# A Nanobody Against an Asp23/Gls24 Family Protein: A Case Study in Recognition

The target is an Asp23/Gls24 family envelope stress response protein from Mycoplasmatota; the sequence shown may be one domain of it.

Target sequence: MEHVSVNTKMNFSFNVELKVIREAILSIQKKINTIKFDKNFLLLLNSPKTNVSISMNYKIKNIKDFAFETKRLIFLIEQKVFSLINTKPININLVFEGIINENQ

Starting nanobody, numbered sequentially from its first residue: EVQLQESGGGLVQAGGSLRLSCAASGSISNVIANGWYRQAPGKQREVVAVITKNGNPYYVDSVKGRFTISRDNAKNTVYLQMNSLKPEDTAVYYCNVLRQRPNFEEEWGKGTLVTVSS

The two are predicted to dock like this:
């Protein structure tokens, strides 16, 4: 069972399972209809097991909002991860795949 | 720490062509995409074209078939080939780069004026 070890200043640590991190990121999709991201995104544990990297394919509703929606997705992922492990992900690698519903 | 400089703007007759260049200097990492935007007098800045780090281009409907975005990674330069220009294309054209980590950043050029006369 893969997990992130979160060290605290209070001389103890706790573990956060990768599946908990995955579900938190997936919850973003429930609130947003202008971005659609691949639910099978890559979530990778770093060697010391203290953080994660994310690789994610996504689509947006309208190309005119490209920069805004991309910034929003990054921010929301960072917020979800930070809330669980008290740090931002090491890396978020976004791959833009186009417009929602263009080939539904 | 990244500086973008556009060139290639100018005055052109309707139906003509221009090629814009956007040269980047400084350190570039974790690029999501490069883009061209334009701002006509009295209007909001709008996206024209986007090219992803993998080279896939996307365009707004008003320029599809007329404009082509491309990137030369060896020269750190992004291009916008503009064909069949119309007076409606008159604007200041800006390039940008969208990247993330260590910080989420949008970096913009200073702009180059394109004037299309009828």
């Amino acid at each position: 069972m893969e997990h992130v070890s979160v060290n605290t200043k209070m001389n103890f640590s706790f573990n956060v399972e990768l599946k908990v991190i995955r579900e938190a990121i997936l919850s973003i999709q429930k609130k947003i209809n202008t971005i659609k991201f691949d639910k099978n995104f890559l979530l990778l544990l770093n060697s010391p097991k203290t953080n994660v990297s994310i690789s994610m394919n996504y689509k947006i509703k309208n190309i005119k909002d490209f920069a805004f929606e991309t910034k929003r997705l990054i921010f929301l992922i960072e917020q979800k991860v930070f809330s669980l492990i008290n740090t931002k992900p090491i890396n978020i690698n976004l791959v833009f795949e186009g417009i929602i519903n263009e080939n539904q | 720490e990244v500086q973008l400089q556009e060139s290639g703007g100018g005055l052109v007759q309707a139906g003509g062509s221009l090629r814009l260049s956007c040269a980047a200097s400084g350190s570039i990492s974790n690029v999501i995409a490069n883009g061209w935007y334009r701002q006509a007098p009295g209007k909001q800045r709008e996206v024209v074209a986007v090219i992803t780090k993998n080279g896939n281009p996307y365009y707004v409907d008003s320029v599809k078939g007329r404009f082509t975005i491309s990137r030369d990674n060896a020269k750190n330069t992004v291009y916008l080939q503009m064909n069949s220009l119309k007076p409606e294309d008159t604007a200041v054209y800006y390039c940008n780069v969208l990247r993330q980590r260590p910080n989420f950043e949008e970096e913009w050029g200073k702009g180059t004026l394109v004037t299309v006369s009828s």

The structures described here, and every gain or loss in binding, are judgements of a structure prediction model; none of it has been measured in the lab.

## CDR2 position 58 and CDR3 position 104

The first candidate makes two changes to the starting design, its parent: Y58F in CDR2 and F104I in CDR3. The modelled interface improves, and this candidate becomes the new parent. In the starting design, Y58 lies against the target's I63, F96 and G98; F58 keeps all three and also touches E97. At position 104, the phenylalanine rests on the target's K71 and I74, while the isoleucine reaches T70 as well. A hydrogen bond from the binder's R101 to the backbone of the target's I90 disappears, evidently at a bearable cost. Phenylalanine lacks tyrosine's hydroxyl, which probably suits the greasy surface of I63 and F96, though the pair was tried only together.

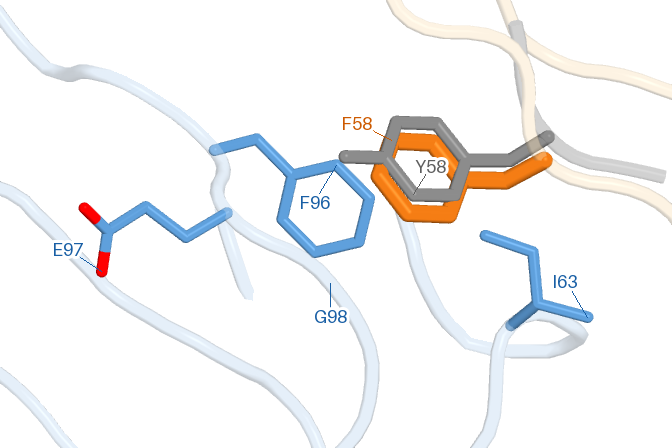
Y58F beside the target's I63, F96, E97 and G98, with the old side chain in gray, the new one in orange and the target's residues in blue. The close-ups each come from a single predicted structure, whose polar contacts are dashed; a bond that most other predictions lack is treated as absent in the text.

The next candidate carries F58H in CDR2 and L98V in CDR3. It comes out behind its parent in the prediction, so the parent stays. H58 keeps I63 and G98 and gains the target's I99 and a hydrogen bond to E102, but gives up F96 and E97. V98 still touches the target's F66 and no longer reaches T70, where L98 touched both. One plausible reading is that a new polar bond does not repay the loss of nonpolar contact, with histidine more polar than phenylalanine and valine smaller than leucine. The two effects cannot be separated here.

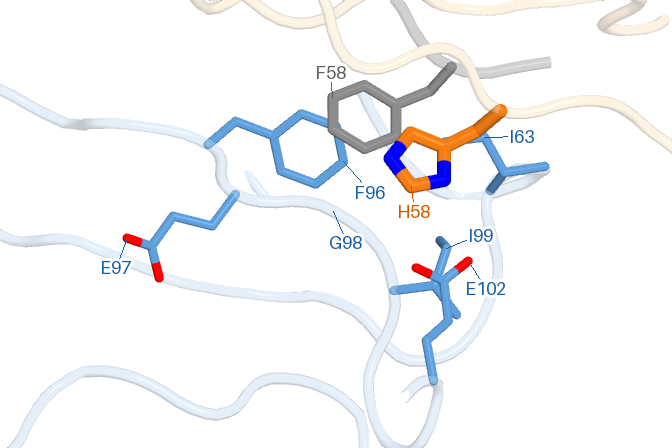
F58H, drawn with the target's I63, F96, E97, G98, I99 and E102.

F58D and I104F come next, the second restoring the starting design's phenylalanine. Together they are predicted to diminish binding severely, and the candidate is set aside. The parent's F58 sits among I63, F96, E97 and G98, and its I104 on T70, K71 and I74. For the replacements, the model's placement is too uncertain for contacts to be read. Aspartate would bring a negative charge to a largely nonpolar patch that also holds the target's own acidic E97, a likely source of trouble.

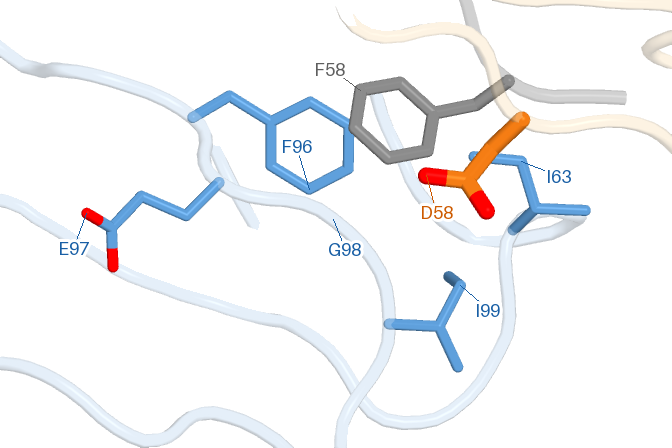
F58D, with the target's I63, F96, E97, G98 and I99.

## CDR3 position 98 and the helix at F66 and T70

This candidate combines two CDR3 changes, L98F and E106V. The modelled interface deteriorates sharply, and the parent is kept. L98 rests on F66 and T70, two residues of a target helix; F98 stays on F66 but trades T70 for A67. E106 both touches the target's K71 and forms a salt bridge with it, whereas V106 makes only marginal contact there. Valine has no charge to pair with a lysine, so the lost salt bridge probably contributes, but the larger side chain at 98 may matter too.

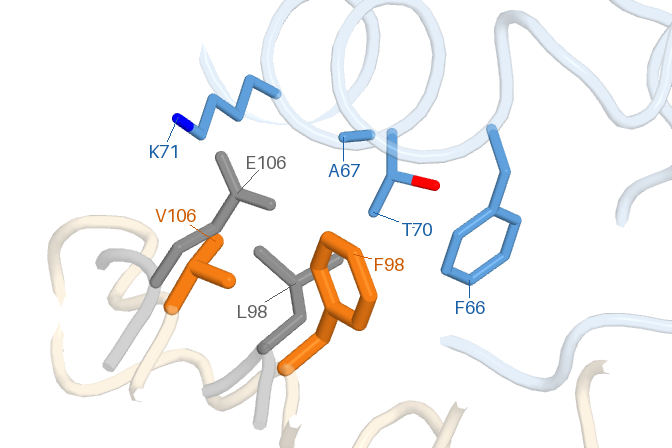
L98F and E106V, with the target's F66, A67, T70 and K71.

T52G in CDR2 is paired with L98V in CDR3. The candidate is expected to hurt binding badly, and the parent remains in place. T52 normally touches F96 on a target strand, and L98 covers F66 and T70. The new complex is not modelled confidently enough to say what either replacement touches. Both changes trim nonpolar bulk from the binder, which may leave the surface less well filled, but that is an inference from size alone.

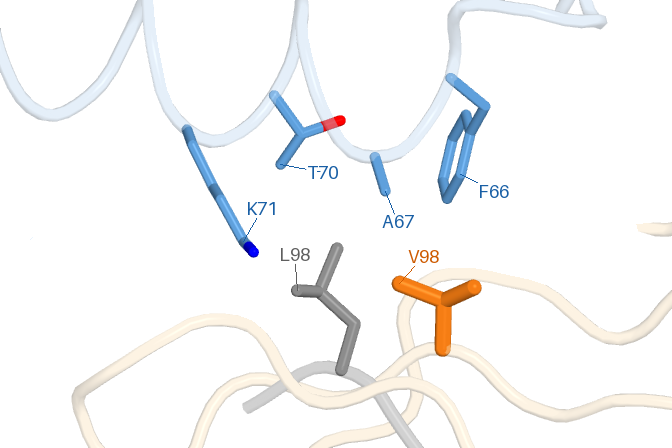
L98V, shown with the target's F66, A67, T70 and K71.

Now A33Y in CDR1 accompanies L98V. This candidate falls behind its parent, though less drastically, and is not carried forward. Y33 touches more of the target than A33 did: I63 and F96 in addition to F66. Yet the whole binder shifts in the model. V98 loses any lasting contact, F58 comes away from F96, V50 from F66, and V47 exchanges K64 for I63. A tyrosine is far larger than an alanine, so it may have forced this rearrangement, with its own new contacts bought at its neighbors' expense.

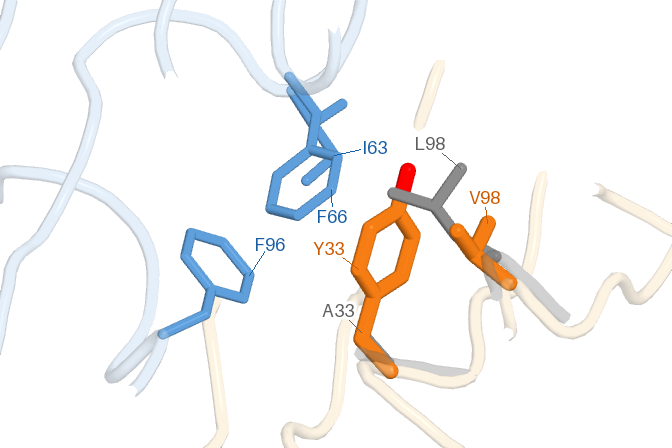
A33Y and L98V near the target's I63, F66 and F96, with the old binder laid onto the new pose.

The following candidate joins L98V to another CDR3 change, N103T. It is expected to reduce affinity by a wide margin, and the parent stands. V98 holds on to F66 but loses T70. T103 makes no lasting contact, where N103 has a hydrogen bond to the target's K88. Elsewhere, I32 of the binder picks up F66 while V60 leaves I63. Valine's shorter side chain may explain the lost reach to T70, but the contacts do not show how much each change costs.

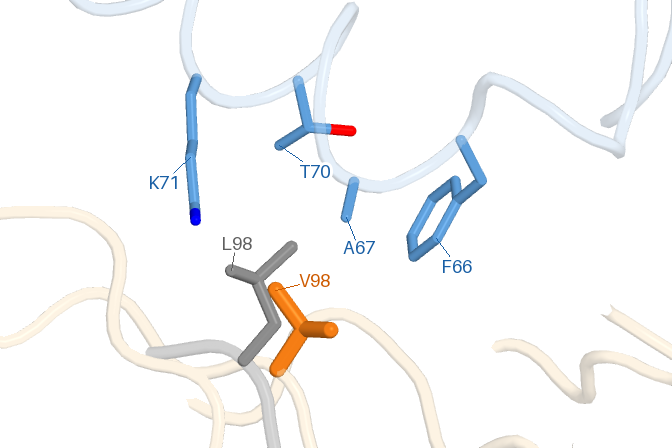
L98V, with the target's F66, A67, T70 and K71.

## CDR1 and CDR2 between the helix and the strand

K53S in CDR2 is tried with I104F in CDR3. The candidate comes out behind in the prediction, and the parent is retained. K53 forms a hydrogen bond to the target's N93; the much shorter S53 has no steady partner, probably because it cannot reach. F104 covers K71 and I74 but not T70, and E106 nearby loses its salt bridge with K71. The damage thus touches both ends of the interface, and no single change can be blamed.

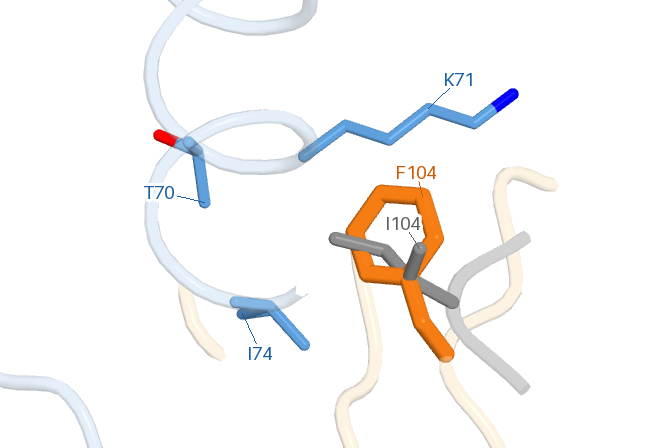
I104F, alongside the target's T70, K71 and I74.

A33G and E106G together strip the side chains from one CDR1 and one CDR3 position. The prediction shows a large loss, and the parent carries on. In the parent, A33 touches F66, and E106 contacts K71 and forms a salt bridge with it. The new complex is too poorly resolved in the model for its contacts to be described. Glycine offers neither a methyl group for F66 nor a charge for K71, so some loss at both sites would be unsurprising.

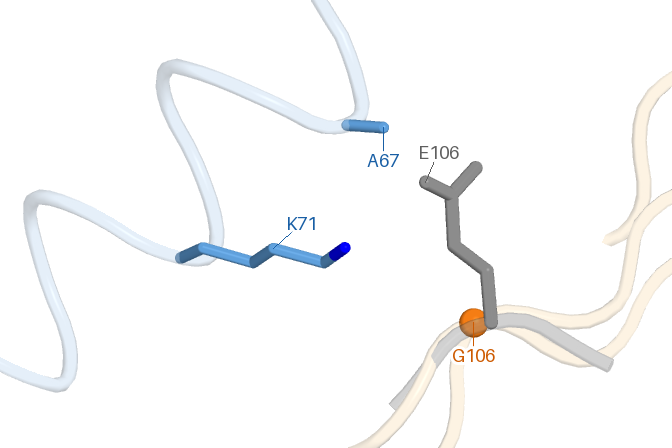
E106G, with the target's A67 and K71.

The next pair is A33M in CDR1 and K53M in CDR2. Binding is predicted to weaken greatly, and the parent is unchanged. M33 still touches F66, just as A33 does, so the contact list shows no loss there. M53, by contrast, gives up the hydrogen bond to the target's N93. Methionine is similar in length to lysine but carries no charge, which makes it a poor substitute beside a polar asparagine. Whether the extra bulk at 33 adds to the harm remains open.

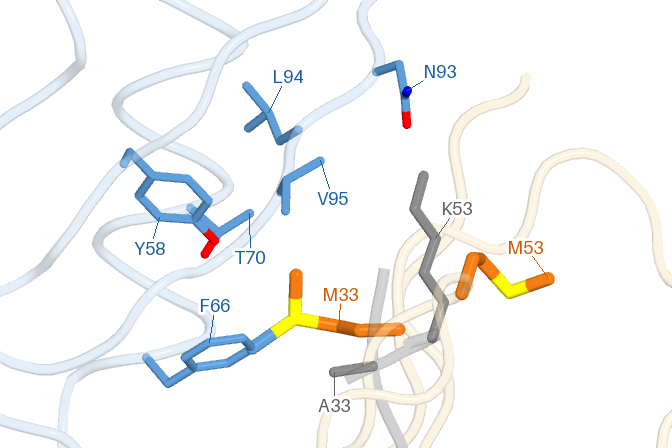
A33M and K53M, with the target's Y58, F66, T70, N93, L94 and V95.

Y59H in CDR2 now joins L98A in CDR3. The modelled interface is much worse than the parent's, and the candidate is dropped. Y59 has only a glancing contact with the target's I63, whereas L98 covers F66 and T70. Neither new residue is placed with enough confidence to describe. Alanine keeps little of leucine's nonpolar bulk, so the change at 98 is the more obvious suspect, but the pair gives no proof.

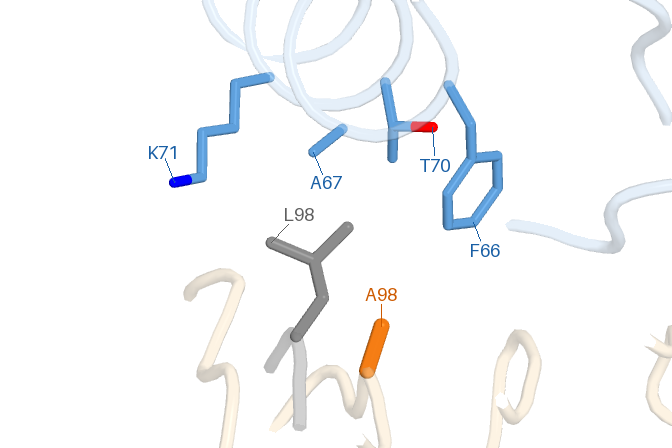
L98A, with the target's F66, A67, T70 and K71.

Two neighbors in CDR2 change next, T52L and K53Y. They are expected to reduce affinity strongly, and the parent holds its place. T52 touches F96, and K53 bonds to N93, both on the target's strands. The model gives no reliable position for L52 or Y53. Both replacements are bulkier and differ in shape from the originals, so crowding is possible, but the contacts cannot confirm it.

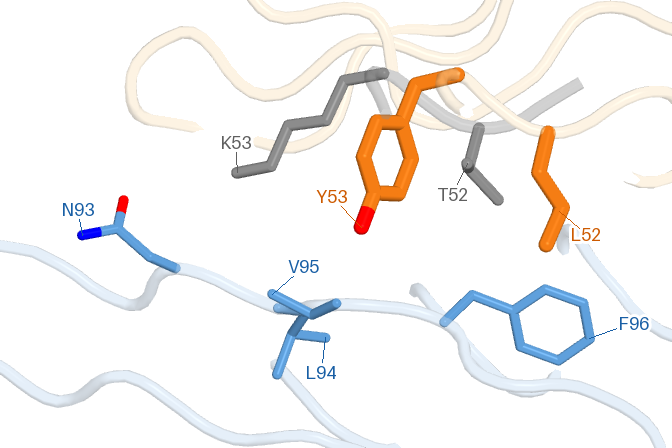
T52L and K53Y, with the target's N93, L94, V95 and F96.

## CDR3 position 100 beside E78 and the strand

This candidate has N30G in CDR1 and Q100Y in CDR3. Predicted binding rises by a large margin, and the candidate becomes the new parent. Position 30 makes no steady contact before or after. Q100 touches the target's I74 and has a hydrogen bond to E78; Y100 keeps both, adds packing against E78, and spreads over N91 and I92. L98 lets go of F66 and I104 of T70, so the gain comes despite small losses nearby. Tyrosine joins a broad aromatic ring to a polar hydroxyl, a combination that fits this mixed surface, though N30G was never tested apart from it.

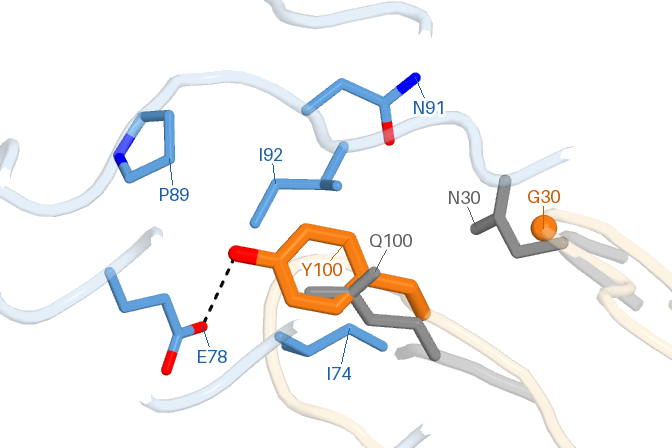
N30G and Q100Y, with the target's I74, E78, P89, N91 and I92.

A33F in CDR1 and Y100F in CDR3 are introduced together. The candidate is predicted to bind far less well, and the parent stays. F33 gains A67 and T70 while keeping F66, so position 33 touches more than before. F100 retains I74, N91 and I92 but loses both its packing on E78 and the hydrogen bond to it. Phenylalanine is tyrosine without the hydroxyl, so the lost polar partnership is a reasonable part of the explanation, with the bulk at 33 a second possibility.

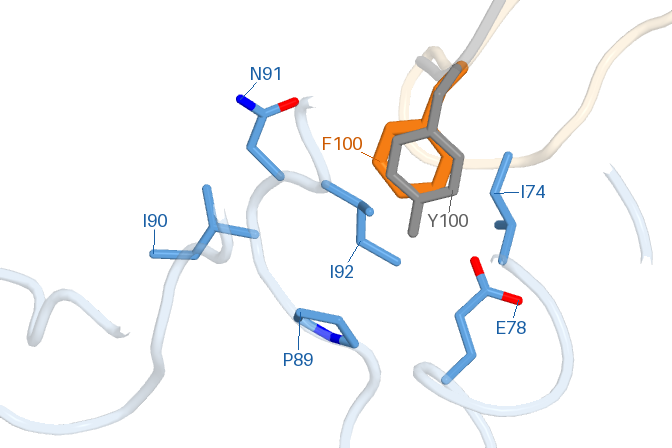
Y100F, with the target's I74, E78, P89, I90, N91 and I92.

F58P in CDR2 comes with I104T in CDR3. The modelled interface deteriorates, and the parent is not replaced. P58 stays on I63 and F96 and gains I99, but leaves E97 and G98. T104 keeps K71 and loses I74. Proline lacks the aromatic ring, and threonine is more polar than isoleucine, so both sites probably offer less nonpolar cover.

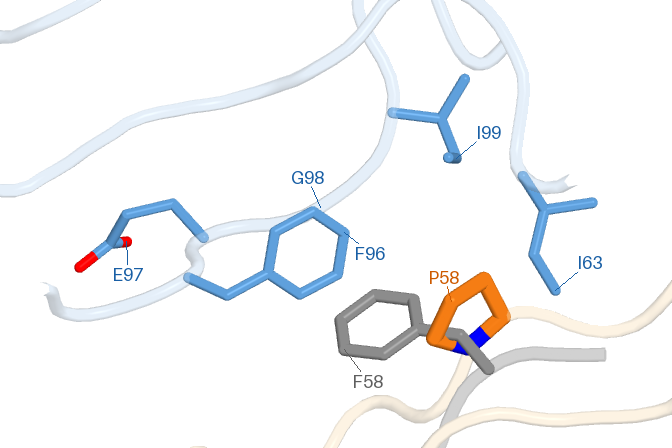
F58P, drawn with the target's I63, F96, E97, G98 and I99.

The next candidate pairs Y59F in CDR2 with a second test of Y100F. It is expected to hurt binding, though less than the earlier pair containing Y100F, and the parent remains. F59 has the same faint contact with I63 as Y59. F100 again keeps I74, N91 and I92 and again loses E78. Since the contact at 59 does not change, the missing hydroxyl at 100 is the likelier cause, without being isolated.

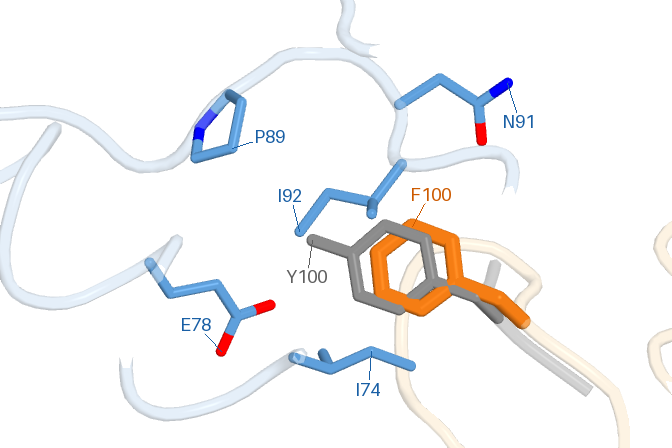
Y100F, with the target's I74, E78, P89, N91 and I92.

## CDR3 positions 102 to 106, with CDR2 position 50

V50N in CDR2 is combined with I104M in CDR3. Predicted binding falls steeply, and the parent is kept. The listed contacts offer no explanation: N50 still touches F66, as V50 does, and M104 still touches K71 and I74, as I104 does. Asparagine is polar where valine is not, which may suit the phenylalanine less, but that is only a guess from chemistry.

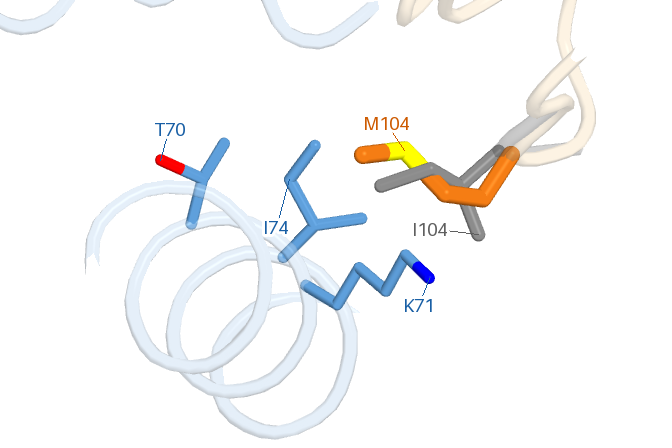
I104M, with the target's T70, K71 and I74.

P102G and E105I alter two further CDR3 positions. The candidate comes out ahead in the prediction and becomes the new parent. P102 only grazes the target's E78, P89 and I90; G102 instead makes a hydrogen bond through its backbone to K88. The binder's N103 loses its own hydrogen bond to K88, so one link to that lysine replaces another. Position 105 has no steady contact in either version. Glycine is more flexible than proline, which may let the loop settle into this arrangement, but any contribution from E105I is unexplained.

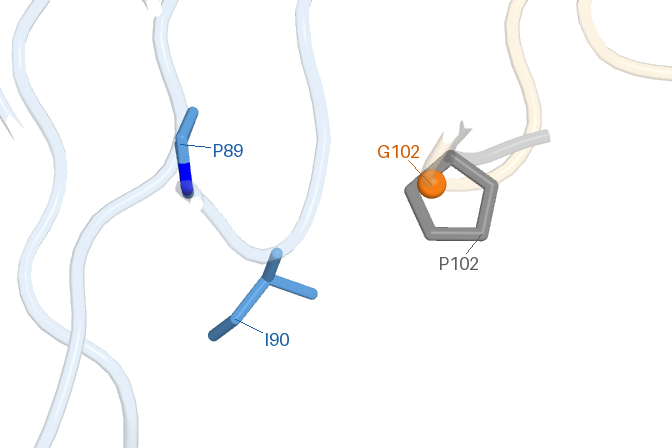
P102G, with the target's P89 and I90.

The last candidate carries I104H and E106D, both in CDR3. It is predicted to bind less well than its parent and is not carried forward. H104 still lies on K71 and I74, and D106 still forms the salt bridge with K71, so the contacts themselves do not account for the drop. Histidine is more polar than isoleucine and aspartate shorter than glutamate; either difference could make for a poorer fit.

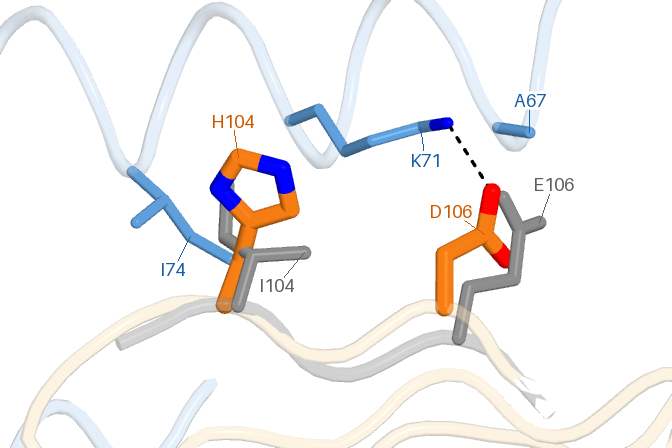
I104H and E106D, with the target's A67, K71 and I74.

The best design overall is therefore the candidate with P102G and E105I, which also carries Y58F, F104I, N30G and Q100Y. Its predicted interface is confident, and it is modelled as a far stronger binder than the starting design.

Final nanobody: EVQLQESGGGLVQAGGSLRLSCAASGSISGVIANGWYRQAPGKQREVVAVITKNGNPFYVDSVKGRFTISRDNAKNTVYLQMNSLKPEDTAVYYCNVLRYRGNIIEEWGKGTLVTVSS

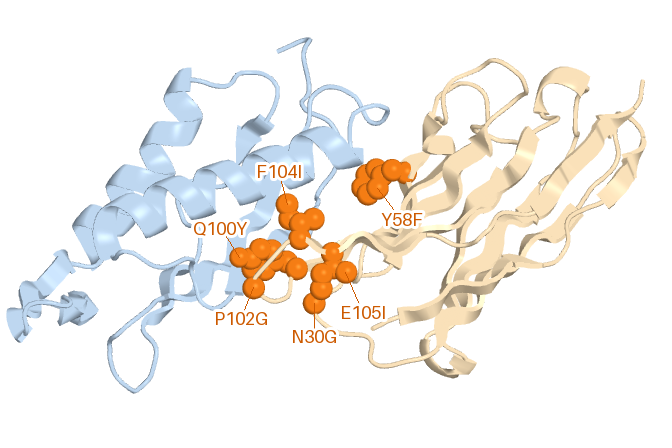
The whole final complex, with the target in pale blue, the binder in pale orange, and the side chains that differ from the start as orange spheres.

## What this target wants from a binder

The predictions favor a mostly nonpolar binding surface with a few well-placed polar partners. At position 58, they favor phenylalanine against I63, F96, E97 and G98; histidine, aspartate and proline all appear in losing pairs. At 98, leucine is favored beside the helix, since valine, alanine and phenylalanine each accompany a loss. At 104, isoleucine on K71 and I74 outlasts phenylalanine, threonine, methionine and histidine. None of these replacements was tested alone, so the preferences are consistent rather than proven.

Position 100 appears to want both a ring and a hydroxyl: tyrosine arrives with the largest gain, and both pairs that remove its hydroxyl lose contact with E78 and fall behind. At 106, a glutamate facing K71 is favored. Valine and glycine remove its charge, and even aspartate, which keeps the salt bridge, belongs to a losing pair. At 53, lysine bonded to N93 is preferred to serine, methionine or tyrosine.

Small residues seem best at 33 and 52. Alanine at 33 outperforms glycine as well as the bulkier tyrosine, methionine and phenylalanine, though always with a second change present; threonine at 52 is favored over glycine and leucine on the same terms. Valine at 50 has only one losing pair behind it. Near K88, a backbone hydrogen bond from glycine at 102 goes with a gain, even as the one from N103 is lost.

What the predictions advise against is charge on the I63 and F96 patch, loss of the partners for E78 and K71, and added bulk at 33. They also caution against counting contacts: several candidates touch as much of the target as their parent, or more, and still come out behind.